Target, a bacterial Cupin 2 conserved barrel domain protein: MEVKVIKTFKEAKQIWLGLEQEGHRRKVFRAVDEEQIGAKNMVAGVTIFEPGERCAAHSHPGSEEIDFVISGGCLAIDVTNNKQIRMEKNDFMWIPDGVEHIHYNDTEEPLVLLWCYAPPGQLPTK

Starting design, a 65-residue minibinder: MKLTQKFIDMTVRIVYLEAGTSKAEQEEIASKLRAANSKEDIRAVWDMVHDRFGVLFILDSDYKH

Predicted structure:
Amino acid sequence: MEVKVIKTFKEAKQIWLGLEQEGHRRKVFRAVDEEQIGAKNMVAGVTIFEPGERCAAHSHPGSEEIDFVISGGCLAIDVTNNKQIRMEKNDFMWIPDGVEHIHYNDTEEPLVLLWCYAPPGQLPTK
Amino acid sequence: MKLTQKFIDMTVRIVYLEAGTSKAEQEEIASKLRAANSKEDIRAVWDMVHDRFGVLFILDSDYKH
């Protein structure tokens, strides 16, 4: 095994999500996982939210997550605990196991959000 | 489930910007999305778009975060 560099916006697996719900469209750049580079213990990537866009409420059962704002900002919503917290450029957020959360780009600039969770989720049964 | 014209136009534009689709290809995608009435119909369009143009769309309900 050797060190690997993924050029995020050129080489990551690119996925458009959220078209079935107005205001939920976002582009995911999945860079670090087993499929992409053979990572066994974590998953990481970047998601871009245009102004006014948000993700669905979600959690990673069995995993902790960190998020980091590369650029822009957002309203981070802790759905489980009914709290709202402003994230700005260079802020971290830690998300404990089982806590549902939303990122909502209520600003006028694109949000570029790094995320990482560990361990990865359960593998699908064959 | 019927997609709005706004979402259809936006989807067609995304595929154009990423893959350089022709006018005929743009209209083919738009026509299939206008005809879609279910998540299964939308998945079929997403599969076709991925196979032919390399642009990957996944419904939130199908995506394992």
């Amino acid at each position: 095994m050797e060190v690997k560099v993924i050029k995020t916006f050129k080489e990551a697996k690119q996925i458009w999500l959220g078209l079935e719900q107005e205001g939920h469209r976002r582009k995911v750049f999945r860079a670090v996982d087993e499929e992409q580079i053979g990572a066994k213990n974590m998953v990481a990537g970047v998601t871009i939210f245009e102004p006014g866009e948000r993700c669905a409420a979600h959690s990673h059962p069995g995993s902790e997550e960190i998020d980091f704002v590369i650029s822009g900002g957002c309203l981070a919503i802790d759905v489980t605990n009914n709290k709202q917290i402003r994230m700005e450029k260079n802020d971290f957020m830690w998300i404990p196991d089982g806590v549902e959360h939303i990122h909502y780009n209520d600003t006028e600039e694109p949000l570029v959000l790094l995320w990482c969770y560990a361990p990865p989720g359960q593998l699908p049964t064959k | 489930m019927k997609l709005t014209q706004k979402f259809i136009d936006m989807t067609v534009r995304i595929v154009y910007l990423e893959a350089g689709t022709s006018k005929a290809e743009q209209e083919e995608i738009a026509s299939k999305l206008r005809a879609a009435n279910s998540k299964e119909d939308i998945r079929a369009v997403w599969d076709m778009v991925h196979d032919r143009f390399g642009v990957l769309f996944i419904l939130d309900s199908d995506y394992k975060h």

The site centers on the target strand K13–L17, the loop after it (G18–R25) and a neighboring strand bearing R26, K27 and R30. The binder's strand, L56–I58, pairs with the backbone of target W16, its first helix lies against target W16, E22, R25 and K27, and its tail reaches target H60 and Y117. All structures and binding effects here are model predictions, not measurements. Each round modifies the template, the best design up to that point.

Round 1 tests Y63F, and predicted affinity is essentially unchanged. In the binder's tail, Y63 packs against target I15 and L17 and hydrogen-bonds to target R30. Phenylalanine keeps only the L17 contact, which suggests that the hydroxyl contributes little. The starting design remains the template.

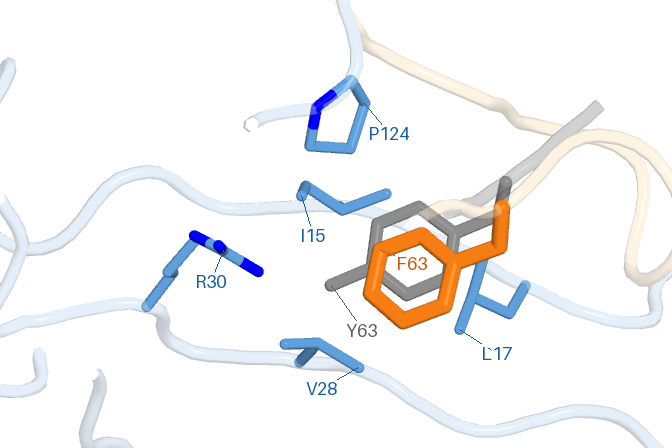
Y63F near target I15, L17 and R30, with the old side chain in gray, the new one in orange and target residues in blue. These views use one predicted model apiece and draw its polar contacts as dashes; only those that persist from model to model count as bonds in the text.

In round 2, W46Y is predicted to boost binding greatly. On the binder's third helix, tryptophan only grazes target L19, and tyrosine grazes target L19 and E20. Elsewhere, binder L3 gains packing against target E20, while binder Y63 loses its bond to target R30. The smaller ring may let the binder settle against this loop, but the contacts do not fully explain the gain. W46Y enters the template.

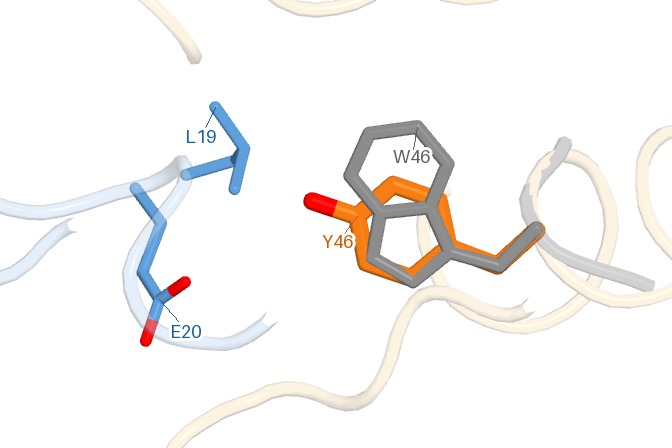
W46Y beside target L19 and E20.

Round 3 introduces L56I, with no appreciable effect on predicted affinity. Both strand residues contact target I15 and hydrogen-bond to the backbone of target W16. Isoleucine adds target K13, while the binder's tail loses packing against target I15 and L123. The similar side chains appear interchangeable, and the template keeps leucine.

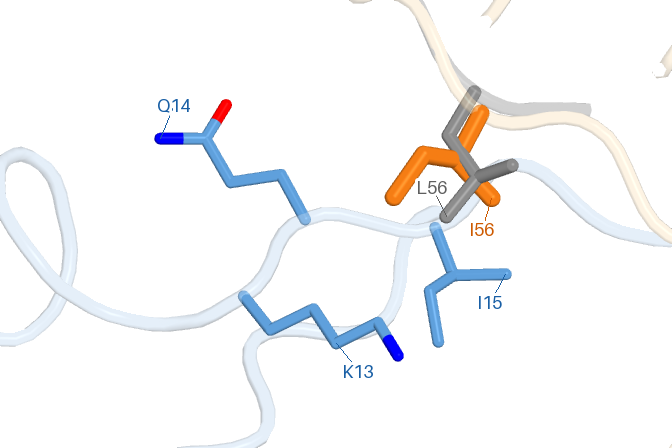
L56I with target K13, Q14 and I15.

F7Q+F57L, in round 4, is expected neither to help nor to hurt. On the first helix, F7 lies along target L19–E22, whereas glutamine concentrates on target E20, packing against it and hydrogen-bonding to its backbone. In the strand, leucine preserves the contacts of F57 with target W16 and L19, and binder T11 also gains packing against that L19. Neither change is retained.

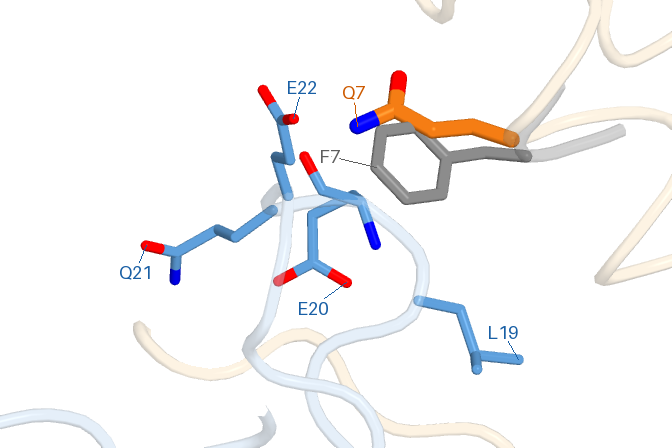
F7Q along target L19, E20, Q21 and E22.

With M10F+E18D in round 5, the design is far less likely to bind, by the model. Both positions are on the first helix. Phenylalanine keeps the methionine's contact with target R25 but loses target L19. Binder E18 hydrogen-bonds to target W16 and forms a salt bridge with target K27, and aspartate, one carbon shorter, hardly reaches either. Insufficient reach is a plausible cause, although the changes are not separated.

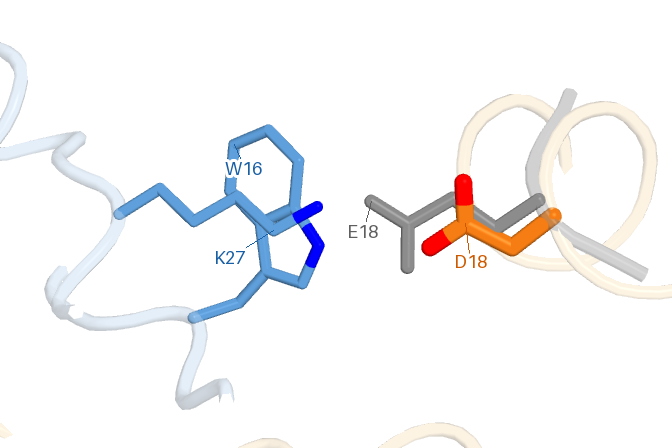
E18D facing target W16 and K27.

Round 6 tries E18K, and predicted affinity decreases sharply. The model cannot place this variant on the target with confidence. Lysine cannot accept a hydrogen bond from target W16 as glutamate does, and it would bring a positive charge toward target K27, either of which could account for the loss.

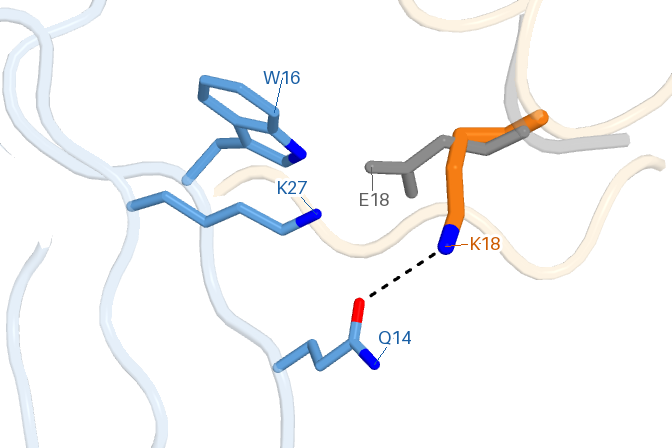
E18K with target Q14, W16 and K27.

In round 7, F7Q+H50Y makes the design more likely to bind, by the model. Glutamine again trades broad aromatic packing for a close contact and backbone hydrogen bond with target E20, and binder K64 loses contact with target L123. Position 50, on the third helix, has no persistent target contact as either residue, so any effect there is probably indirect. Neither change is tested alone, and both join W46Y in the template.

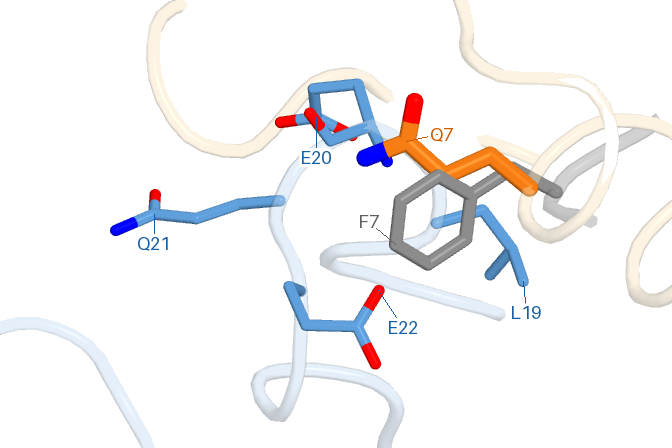
F7Q beside the target loop residues L19–E22.

Round 8 combines I58G+K64E, which is predicted to diminish binding severely. No reliable bound arrangement emerges. In the template, I58 packs against target I15 and L17 and pairs with the backbone of target W16, while K64 in the tail only brushes target R30. Glycine removes that hydrophobic side chain and favors strands poorly, making it the likelier cause, though the charge reversal may contribute.

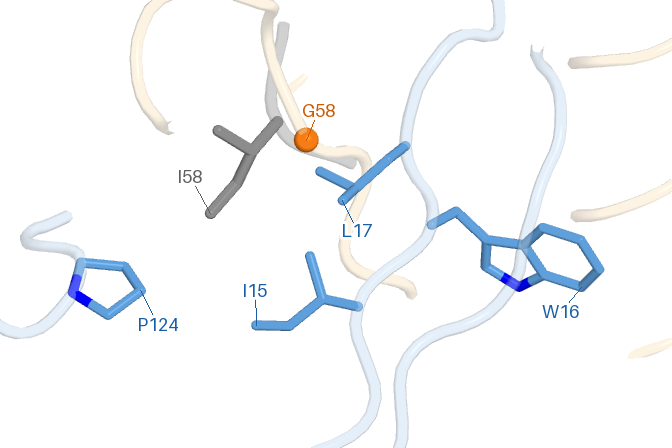
I58G with target I15, W16 and L17, the variant overlaid on the earlier design's pose.

For E18N+L56Y in round 9, predicted affinity decreases substantially. Asparagine, short and uncharged, gives up the glutamate's bonds to target W16 and K27. Tyrosine maintains the strand pairing and the contact with target I15, and adds target K13. The salt bridge from binder K6 to target E22 and the bond from binder D60 to target G18 also disappear. The pattern fits a need for glutamate at position 18, without clearing the tyrosine.

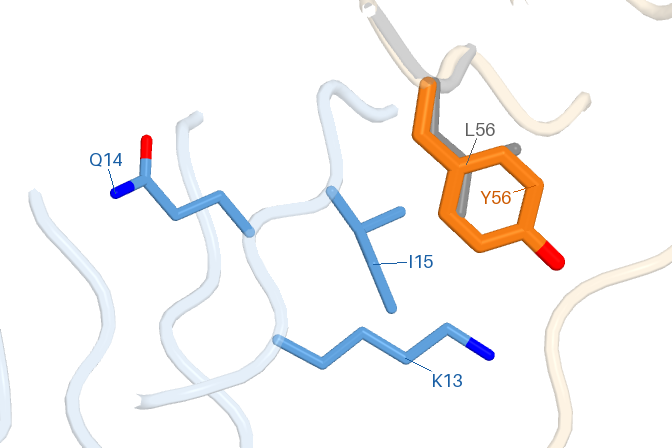
L56Y next to target K13, Q14 and I15.

D60V, in round 10, is expected to hurt. Just past the binder's strand, D60 forms a salt bridge with target R26 and a hydrogen bond to the backbone of target G18, despite lying near the like-charged target E20. Valine keeps the main-chain bond to that E20 and packs against target Q21, but loses both carboxylate interactions. These appear to outweigh any repulsion.

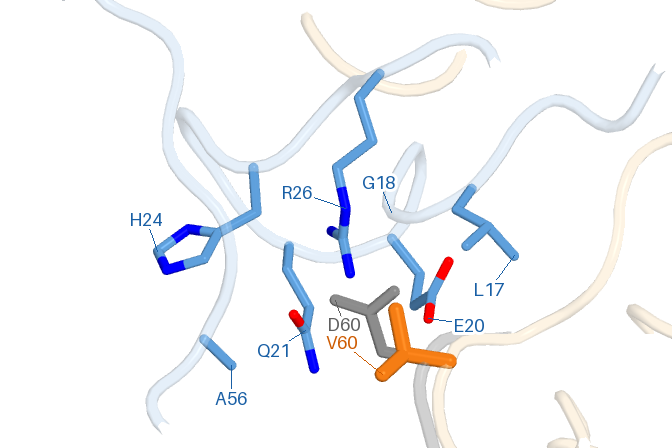
D60V among target G18, E20, Q21 and R26.

Round 11 makes the change F57Y, and the design is much less likely to bind, by the model. F57 rests on target W16 and L19, whereas tyrosine leaves them and hydrogen-bonds to target R25 and E50. Binder K6, I14 and D60 lose contacts with target E22, L19 and G18, respectively. The hydroxyl seems ill suited to the hydrophobic patch, and its polar partners may draw the binder out of position.

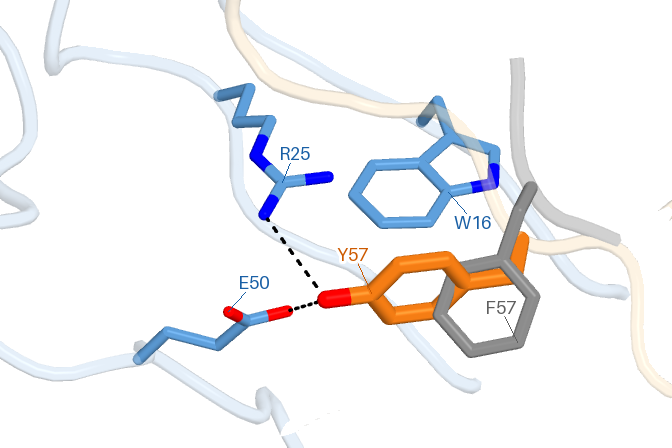
F57Y with target W16, R25 and E50, the old binder overlaid on the new pose.

In round 12, D51T+F57W is predicted to diminish binding greatly. The variant has no dependable placement on the target. D51, on the third helix, makes no lasting target contact in the template, so suspicion falls on tryptophan, which may be too bulky for the space by target W16 and L19. An indirect effect of D51T is not excluded.

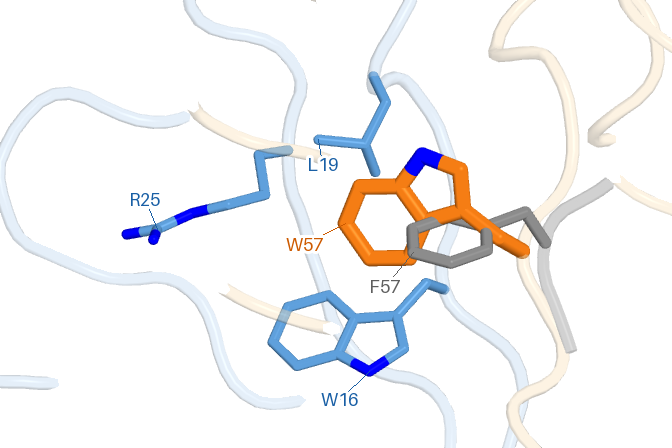
F57W by target W16, L19 and R25, the variant overlaid on the earlier design's pose.

Predicted affinity decreases steeply with L59K in round 13. L59, directly after the binder's strand, packs against target E20. Lysine might in principle pair with that glutamate, yet the model finds no convincing complex. The position may need leucine's hydrophobic shape, although the contacts leave the reason open.

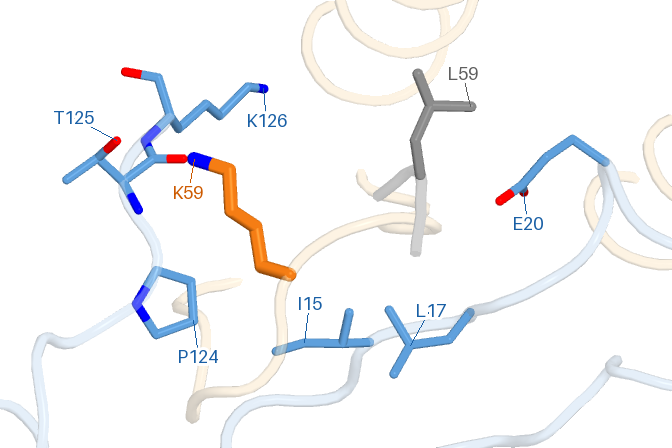
L59K near target I15, L17 and E20, the variant overlaid on the earlier design's pose.

Round 14 tests T11I, which leaves the design about as likely to bind, by the model. On the first helix, isoleucine turns a glancing contact with target L19 into packing, and binder Y46 gains packing and a hydrogen bond with target E20. However, binder K6, I14 and D60 lose interactions with target E22, L19 and E20, respectively. The gains and losses appear to cancel, and the template keeps threonine.

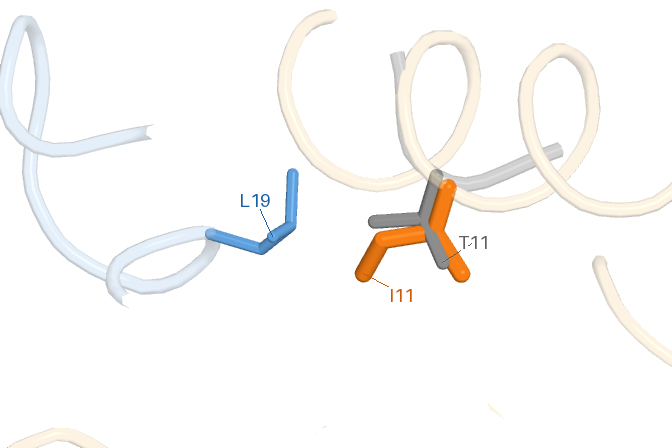
T11I against target L19.

In round 15, Y63Q is predicted to diminish binding. Glutamine keeps the contact with target L17 but loses the template tyrosine's contacts with target I15 and R30, and binder D60 no longer bonds to target G18. Phenylalanine gave up the same I15 and R30 contacts without penalty in round 1, so the aromatic ring is probably what matters.

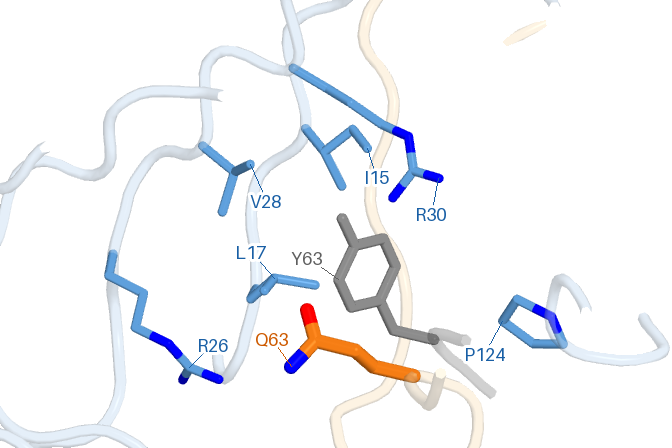
Y63Q with target I15, L17 and R30.

I14F+H65V, in round 16, is expected to hurt considerably. On the first helix, phenylalanine retains target W16 and L19 and adds target R25, while binder E18 loses its packing against that W16. The binder's terminal H65 packs against target H60, W115 and Y117, with hydrogen bonds to H60 and Y117. Valine makes only a main-chain bond to target H60. Lost anchoring of the tail and crowding by phenylalanine are both possible causes.

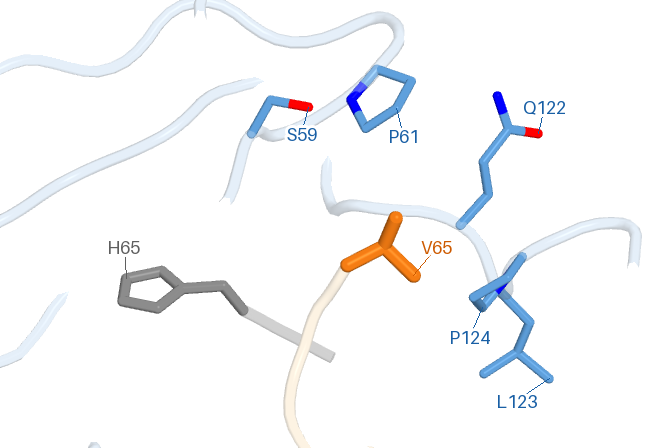
H65V near target S59, P61, Q122 and L123, the old binder overlaid on the new pose.

With Y63F+H65L in round 17, predicted affinity decreases strongly. Phenylalanine contacts target L17, V28 and P124 but loses target I15 and R30. Leucine still packs against target W115 and Y117, but loses target H60 and the histidine's hydrogen bonds. Y63F alone was neutral on an earlier template, which points to H65L and suggests that hydrophobic contact is not enough here.

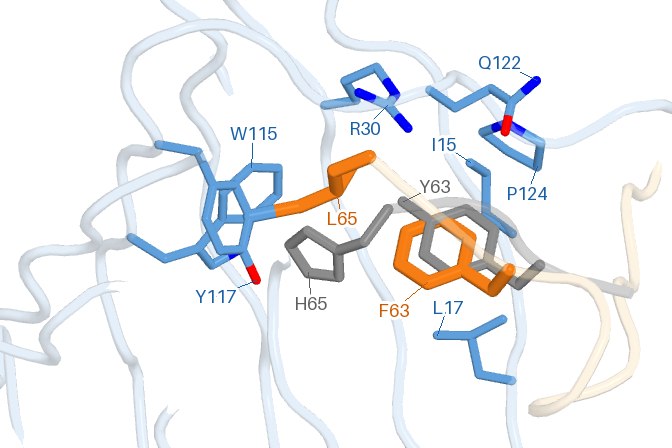
Y63F+H65L with target L17, R30, W115 and Y117.

The best design overall is the template from round 7, carrying F7Q+W46Y+H50Y. By the model, it is far more likely to bind than the starting design, and its interface is predicted with confidence.

Final design: MKLTQKQIDMTVRIVYLEAGTSKAEQEEIASKLRAANSKEDIRAVYDMVYDRFGVLFILDSDYKH

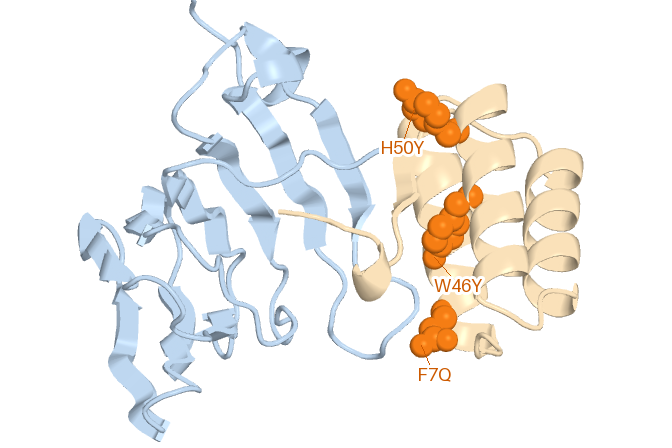
The final complex, with the target in pale blue, the binder in pale orange and the side chains that differ from the start as orange spheres.

Against this target, the predictions favor a binder strand paired with the backbone of target W16, with nonpolar side chains covering target I15, L17 and L19. That means leucine or isoleucine at binder position 56, phenylalanine or perhaps leucine at 57, and the original I58 and L59. Around this core they favor acidic residues at binder positions 18 and 60, a glutamate long enough to reach target W16 and K27 and an aspartate facing target R26. The tail does best with an aromatic ring at 63 and histidine at 65. Tyrosine at 46 gives the largest predicted gain, and Q7 with Y50 adds to it as a pair.

The predictions disfavor lysine at binder positions 18 and 59, valine at 60, tyrosine at 57 and glutamine at 63. On the weaker evidence of combined changes, they also disfavor shorter side chains at 18, tryptophan at 57, glycine at 58 and aliphatic residues at 65.